# Designing a minibinder against lumazine synthase

The target is 6,7-dimethyl-8-ribityllumazine synthase from Bacteroidota, an enzyme of riboflavin biosynthesis. Its binding site combines helices, strands and adjoining loops, with a largely nonpolar surface and several charged side chains.

Target sequence: MIAIVKSNFNQEVTDALLKGCIDCLNETSTPFELFEVPGAVETVGFSNKLVAAKKYAGLIVIGAVIKGDTDHYEYVCDYVVQGHATLAATSPIPIIFGILTTQNEELALERALPTKMNKGKEFAITALEMIELYAKAT

Starting binder, 65 residues: MKRKIDEFSDGDYKIVVFYDEDEDEYELNVLDKDGNVILIIFLSGFSEEEIKRFAEKLVRKLAEN

The binder meets this site through its fourth strand, nearby loops and a helix, with further contacts from its second and third strands. All structures and affinity changes here are computed, and none has been tested experimentally. Each candidate carries one binder substitution and is compared with the parent sequence, the best design up to that point.

## 1. F46W

F46W, in the loop after the binder's fourth strand, is expected to reduce affinity. Phenylalanine lies against target Y73 and C77. Tryptophan adds a hydrogen bond to Y73 but leaves C77, and binder S44 loses its hydrogen bonds to target T101. The larger ring may unsettle the loop, and F46 stays.

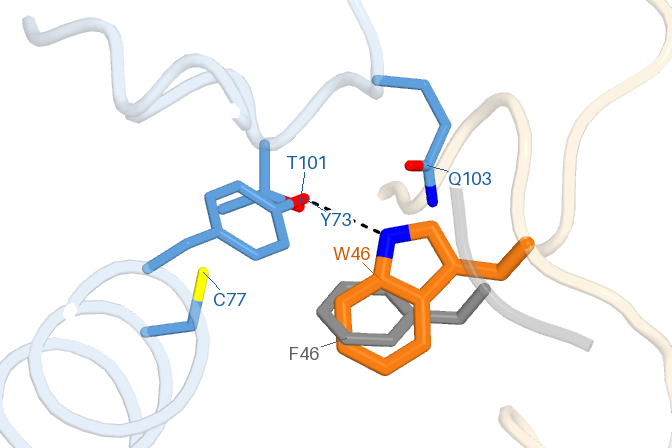
F46W near target Y73, C77, T101 and Q103, with the old side chain gray, the new one orange and target residues blue. Dashes in these pictures mark polar contacts in a single prediction; the text follows the consensus of the predictions, so the two can differ.

## 2. F42W

Predicted affinity is higher with F42W, on the fourth strand. Phenylalanine contacts target F123, whereas tryptophan reaches both F123 and T126. The broader ring probably covers more of this helical surface, and the candidate becomes the parent sequence.

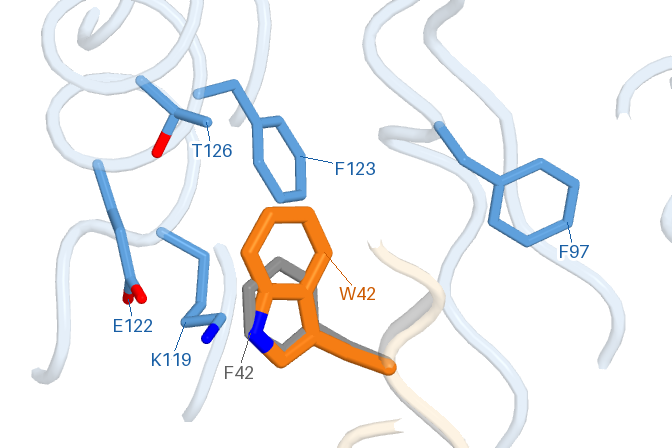
F42W beside target F97, K119, E122, F123 and T126.

## 3. L43F

At the next strand position, L43F lowers predicted affinity. Both side chains touch target T101. Some contacts appear elsewhere, but the side chain of binder S44 loses its hydrogen bond to the T101 backbone, and binder L58 leaves target A85. The ring may shift how the strand sits, so leucine is retained.

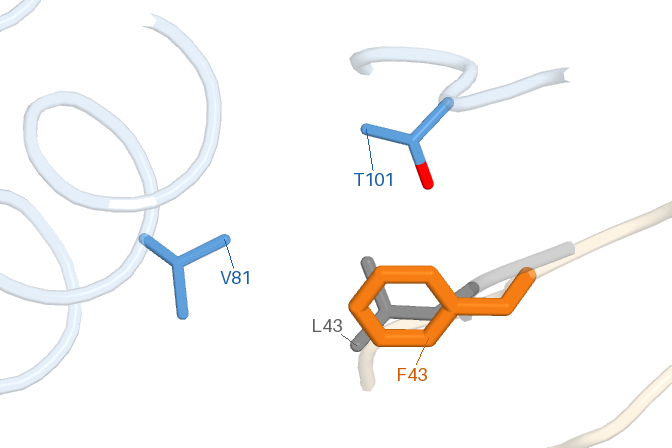
L43F with target V81 and T101.

## 4. K57N

K57N, in the binder helix, leaves predicted affinity about the same. Lysine forms a salt bridge with target D78, while asparagine has no persistent partner. The bridge apparently adds little, as is common for charge pairs that compete with water. The parent sequence keeps K57.

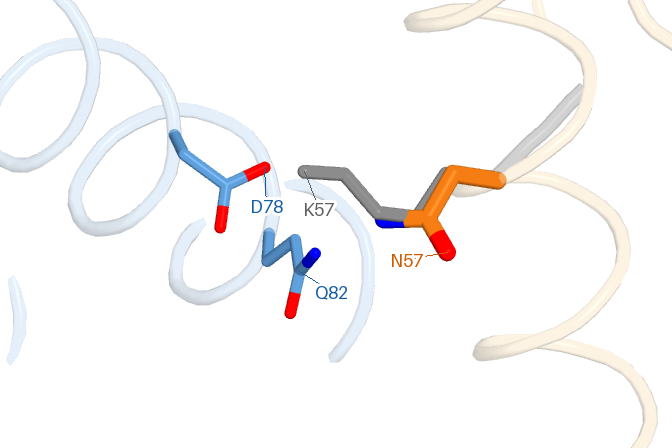
K57N near target D78 and Q82.

## 5. S44D

Predicted affinity is essentially unchanged by S44D, just beyond the fourth strand. Serine hydrogen-bonds to target T101 through both its backbone and its hydroxyl. Aspartate makes backbone hydrogen bonds to target Y73 and T101, and a salt bridge with target R111. The new interactions seem to compensate for the missing hydroxyl without surpassing it, and S44 remains.

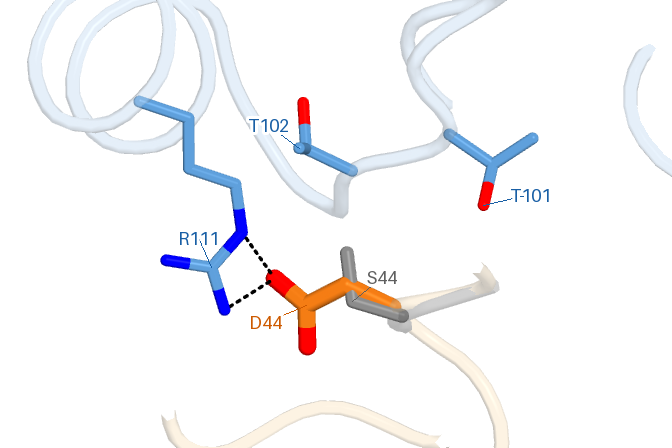
S44D beside target T101, T102 and R111.

## 6. S44I

S44I is expected to reduce affinity. Isoleucine trades serine's hydrogen bonds for packing against target T102, L107 and R111. Binder L43 also loses target T101, and binder F54 loses target C77. Nonpolar bulk appears to be a poor replacement for polar anchoring here, so the substitution is dropped.

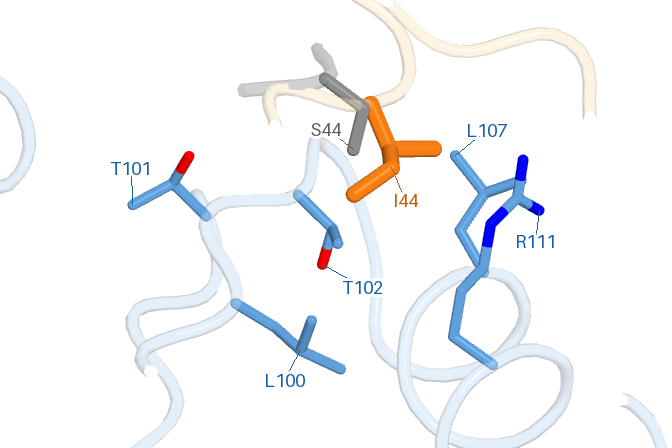
S44I among target L100, T101, T102, L107 and R111.

## 7. S44A

With S44A, predicted affinity is also lower. Alanine makes a backbone hydrogen bond with target T101 and touches target R111, but lacks serine's hydroxyl. Binder I41 and F54 lose target V81 and C77, respectively. Taken with aspartate and isoleucine, this suggests that position 44 needs a polar side chain, and serine stays.

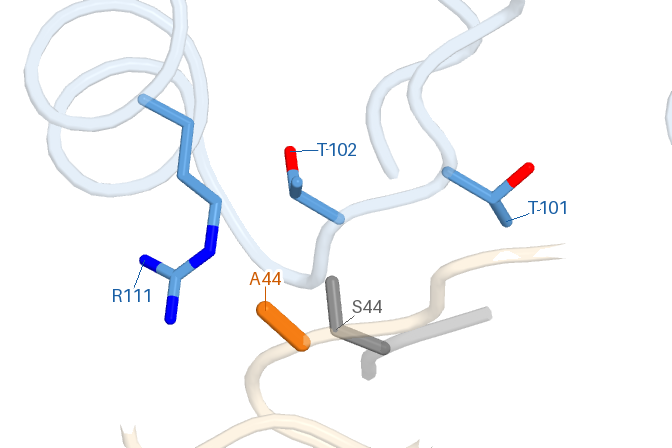
S44A with target T101, T102 and R111.

## 8. F46L

F46L is expected to reduce affinity. Leucine gives up the ring's contacts with target Y73 and C77 and only grazes target Q103. Since tryptophan also loses C77, phenylalanine seems to have the size and shape to span this patch. It remains in the parent sequence.

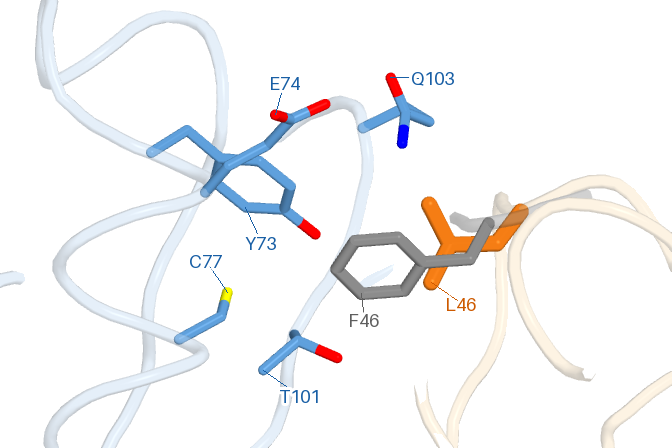
F46L near target Y73, E74, C77, T101 and Q103.

## 9. G45H

In the same loop, G45H has little effect on predicted affinity. Histidine preserves glycine's backbone hydrogen bond to target Q103 and adds packing against target T102, Q103 and L107. There is evidently room for a side chain, though the contacts do not explain why it brings no gain. G45 is kept.

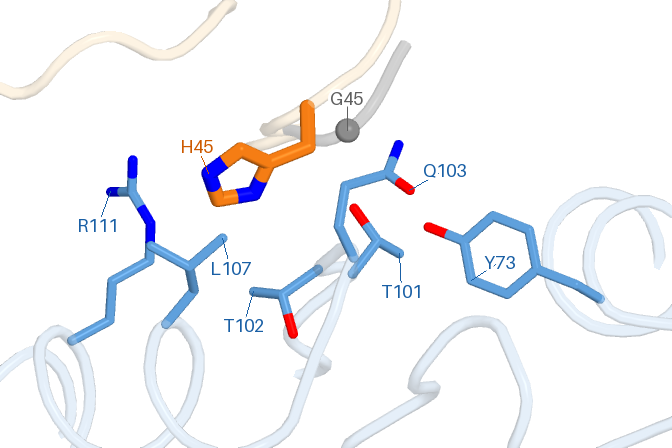
G45H among target Y73, T101, T102, Q103, L107 and R111.

## 10. L62F

Predicted affinity falls with L62F, near the end of the binder helix. Leucine touches target A85, and phenylalanine extends to A89 as well, but binder L58 loses target V81. The ring may prop the helix away from the surface, and it is not carried forward.

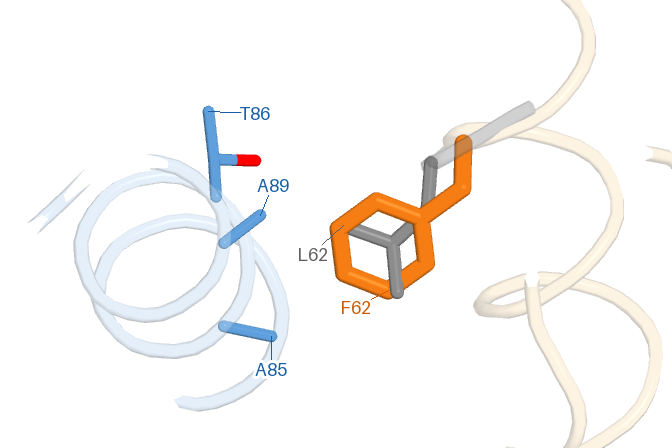
L62F beside target A85, T86 and A89.

## 11. E23N

E23N, in the loop before the third strand, gives about the same predicted affinity. Glutamate forms a salt bridge with target K119 but lies near the negative charge of target E122. Asparagine removes both interactions while keeping the contact with target M117 and the backbone hydrogen bond to target R111. The lost attraction and relieved repulsion may cancel, and the parent sequence is unchanged.

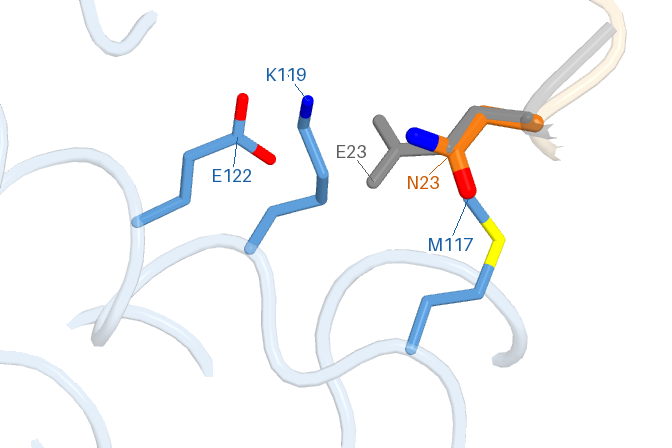
E23N with target M117, K119 and E122.

## 12. N36D

N36D, in the loop before the fourth strand, is expected to reduce affinity. Neither asparagine nor aspartate makes lasting contact with the target, so the interface contacts offer no explanation. N36 is retained.

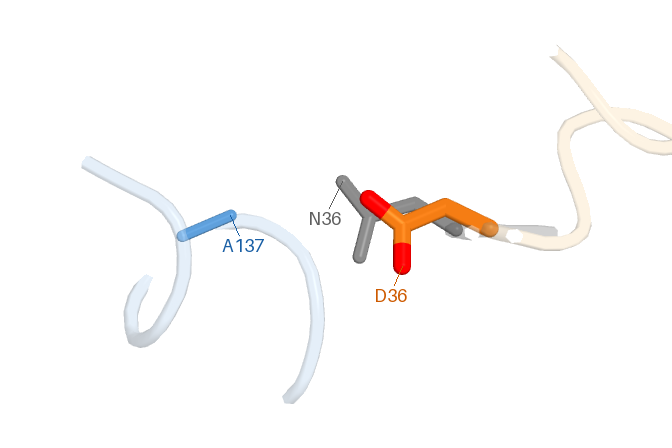
N36D with target A137.

## 13. E23Y

Predicted affinity is lower for E23Y. Tyrosine keeps the contacts with target R111 and M117 but rests against target K119 in place of the salt bridge. Neighboring binder D24 loses its backbone hydrogen bond to R111, suggesting that the ring disturbs the loop. The candidate is set aside.

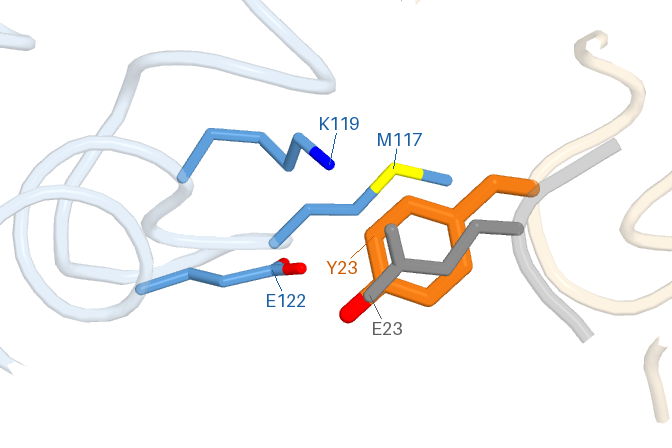
E23Y near target M117, K119 and E122.

## 14. E23Q

E23Q is expected to enhance affinity. Glutamine preserves the contacts with target R111 and M117, replaces the salt bridge to target K119 with a hydrogen bond, and removes the like charge near target E122. Asparagine is also neutral but does not engage K119, so the benefit probably requires both neutrality and reach. This candidate becomes the parent sequence, carrying Q23 and W42.

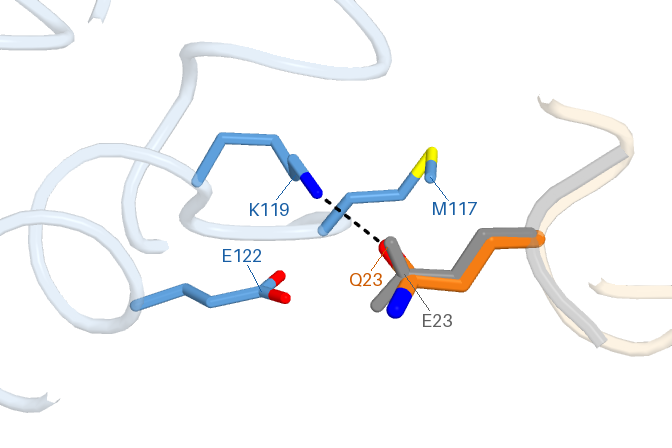
E23Q beside target M117, K119 and E122.

## 15. L43F

In the new parent sequence, L43F gives much lower predicted affinity. Phenylalanine adds target C77 to leucine's contact with T101, but binder S44 loses its hydrogen bonds to T101 and binder W42 loses target T126. Binder E27 also approaches the like charge of target E122. In both backgrounds the ring appears to disrupt its neighbors, and L43 stays.

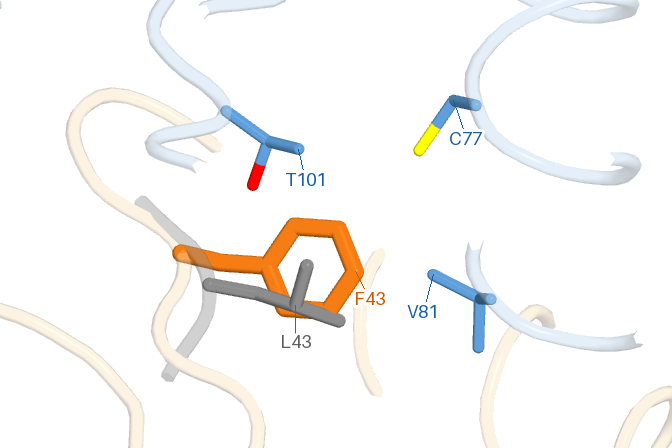
L43F with target C77, V81 and T101.

## 16. L39I

L39I, on the fourth strand, raises predicted affinity. Isoleucine keeps leucine's contacts with target A85, A88 and I95 and adds H84. Binder V37 and I38 gain target M130 and A88, respectively, although binder L58 loses target V81. Branching at the beta carbon suits strands and may seat this segment better. I39 joins the parent sequence.

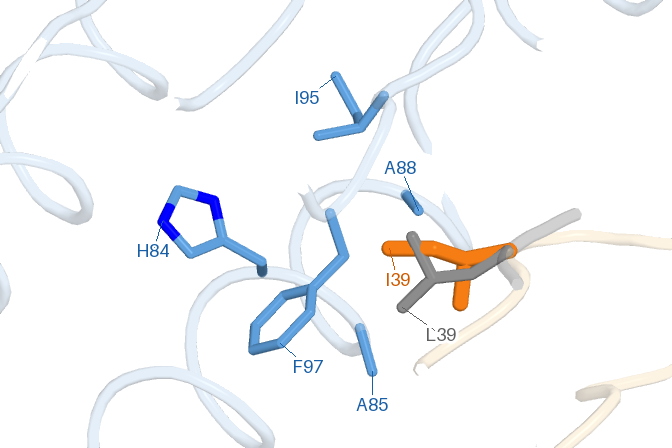
L39I among target H84, A85, A88, I95 and F97.

## 17. I39S

I39S is expected to reduce affinity. Serine loses target H84 and I95 and only brushes A85 and A88, while the newly gained contacts of binder V37 and I38 disappear. A small polar group probably leaves this hydrophobic patch underfilled, so isoleucine is kept.

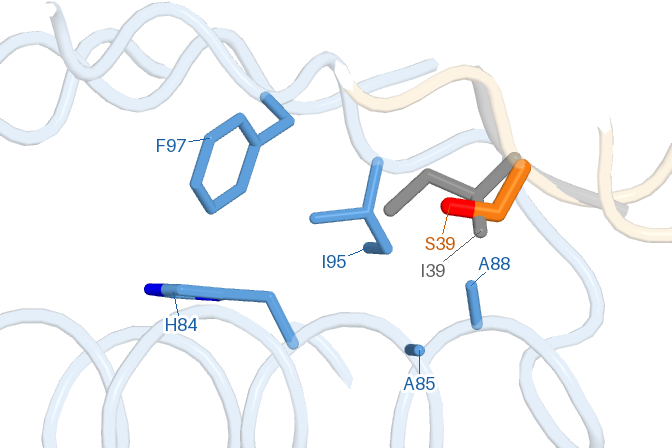
I39S near target H84, A85, A88, I95 and F97.

## 18. K2L

Predicted affinity hardly changes with K2L, on the first strand. Neither lysine nor leucine has a steady target partner, consistent with a position outside the interface. The parent sequence retains K2.

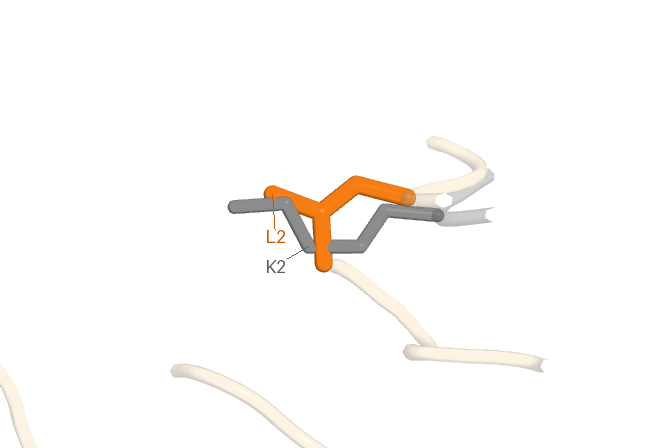
K2L, with no target residue close enough to be drawn.

## The resulting design

The best design combines E23Q, L39I and F42W. Its predicted affinity is much higher than that of the starting binder, and its interface is modeled with confidence.

Final sequence: MKRKIDEFSDGDYKIVVFYDEDQDEYELNVLDKDGNVIIIIWLSGFSEEEIKRFAEKLVRKLAEN

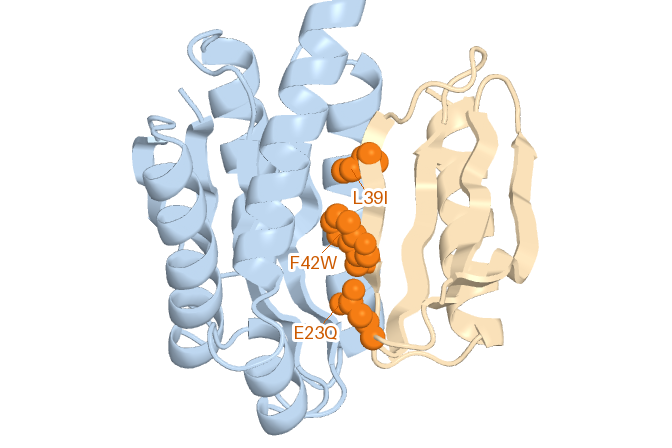
The final complex, with the target pale blue, the binder pale orange and the side chains that differ from the start as orange spheres.

## What the predictions favor at this site

The predictions favor a closely fitted hydrophobic fourth strand. Binder position 39 prefers isoleucine against target H84, A85, A88 and I95, and position 42 prefers tryptophan against target F97, F123 and T126. Leucine suits position 43, beside target V81 and T101. Binder I38 and I41 extend this surface, and F54 and L58 add packing from the helix, though these four positions are not varied.

In the following loop, position 44 favors serine, which hydrogen-bonds to target T101, with aspartate a comparable alternative. Position 46 favors phenylalanine against target Y73 and C77. Beside the opposite charges of target K119 and E122, binder position 23 does best with glutamine, a neutral side chain long enough to hydrogen-bond to the lysine. Binder positions 2, 45 and 57 tolerate the substitutions tried without benefiting.

The models argue against the aromatic rings tried at binder positions 23, 43 and 62, tryptophan or leucine at 46, nonpolar residues at 44, serine at 39 and, for unclear reasons, aspartate at 36. An added contact is a poor guide on its own: several larger side chains reach new target residues yet lower predicted affinity, apparently because their neighbors lose hydrogen bonds or packing.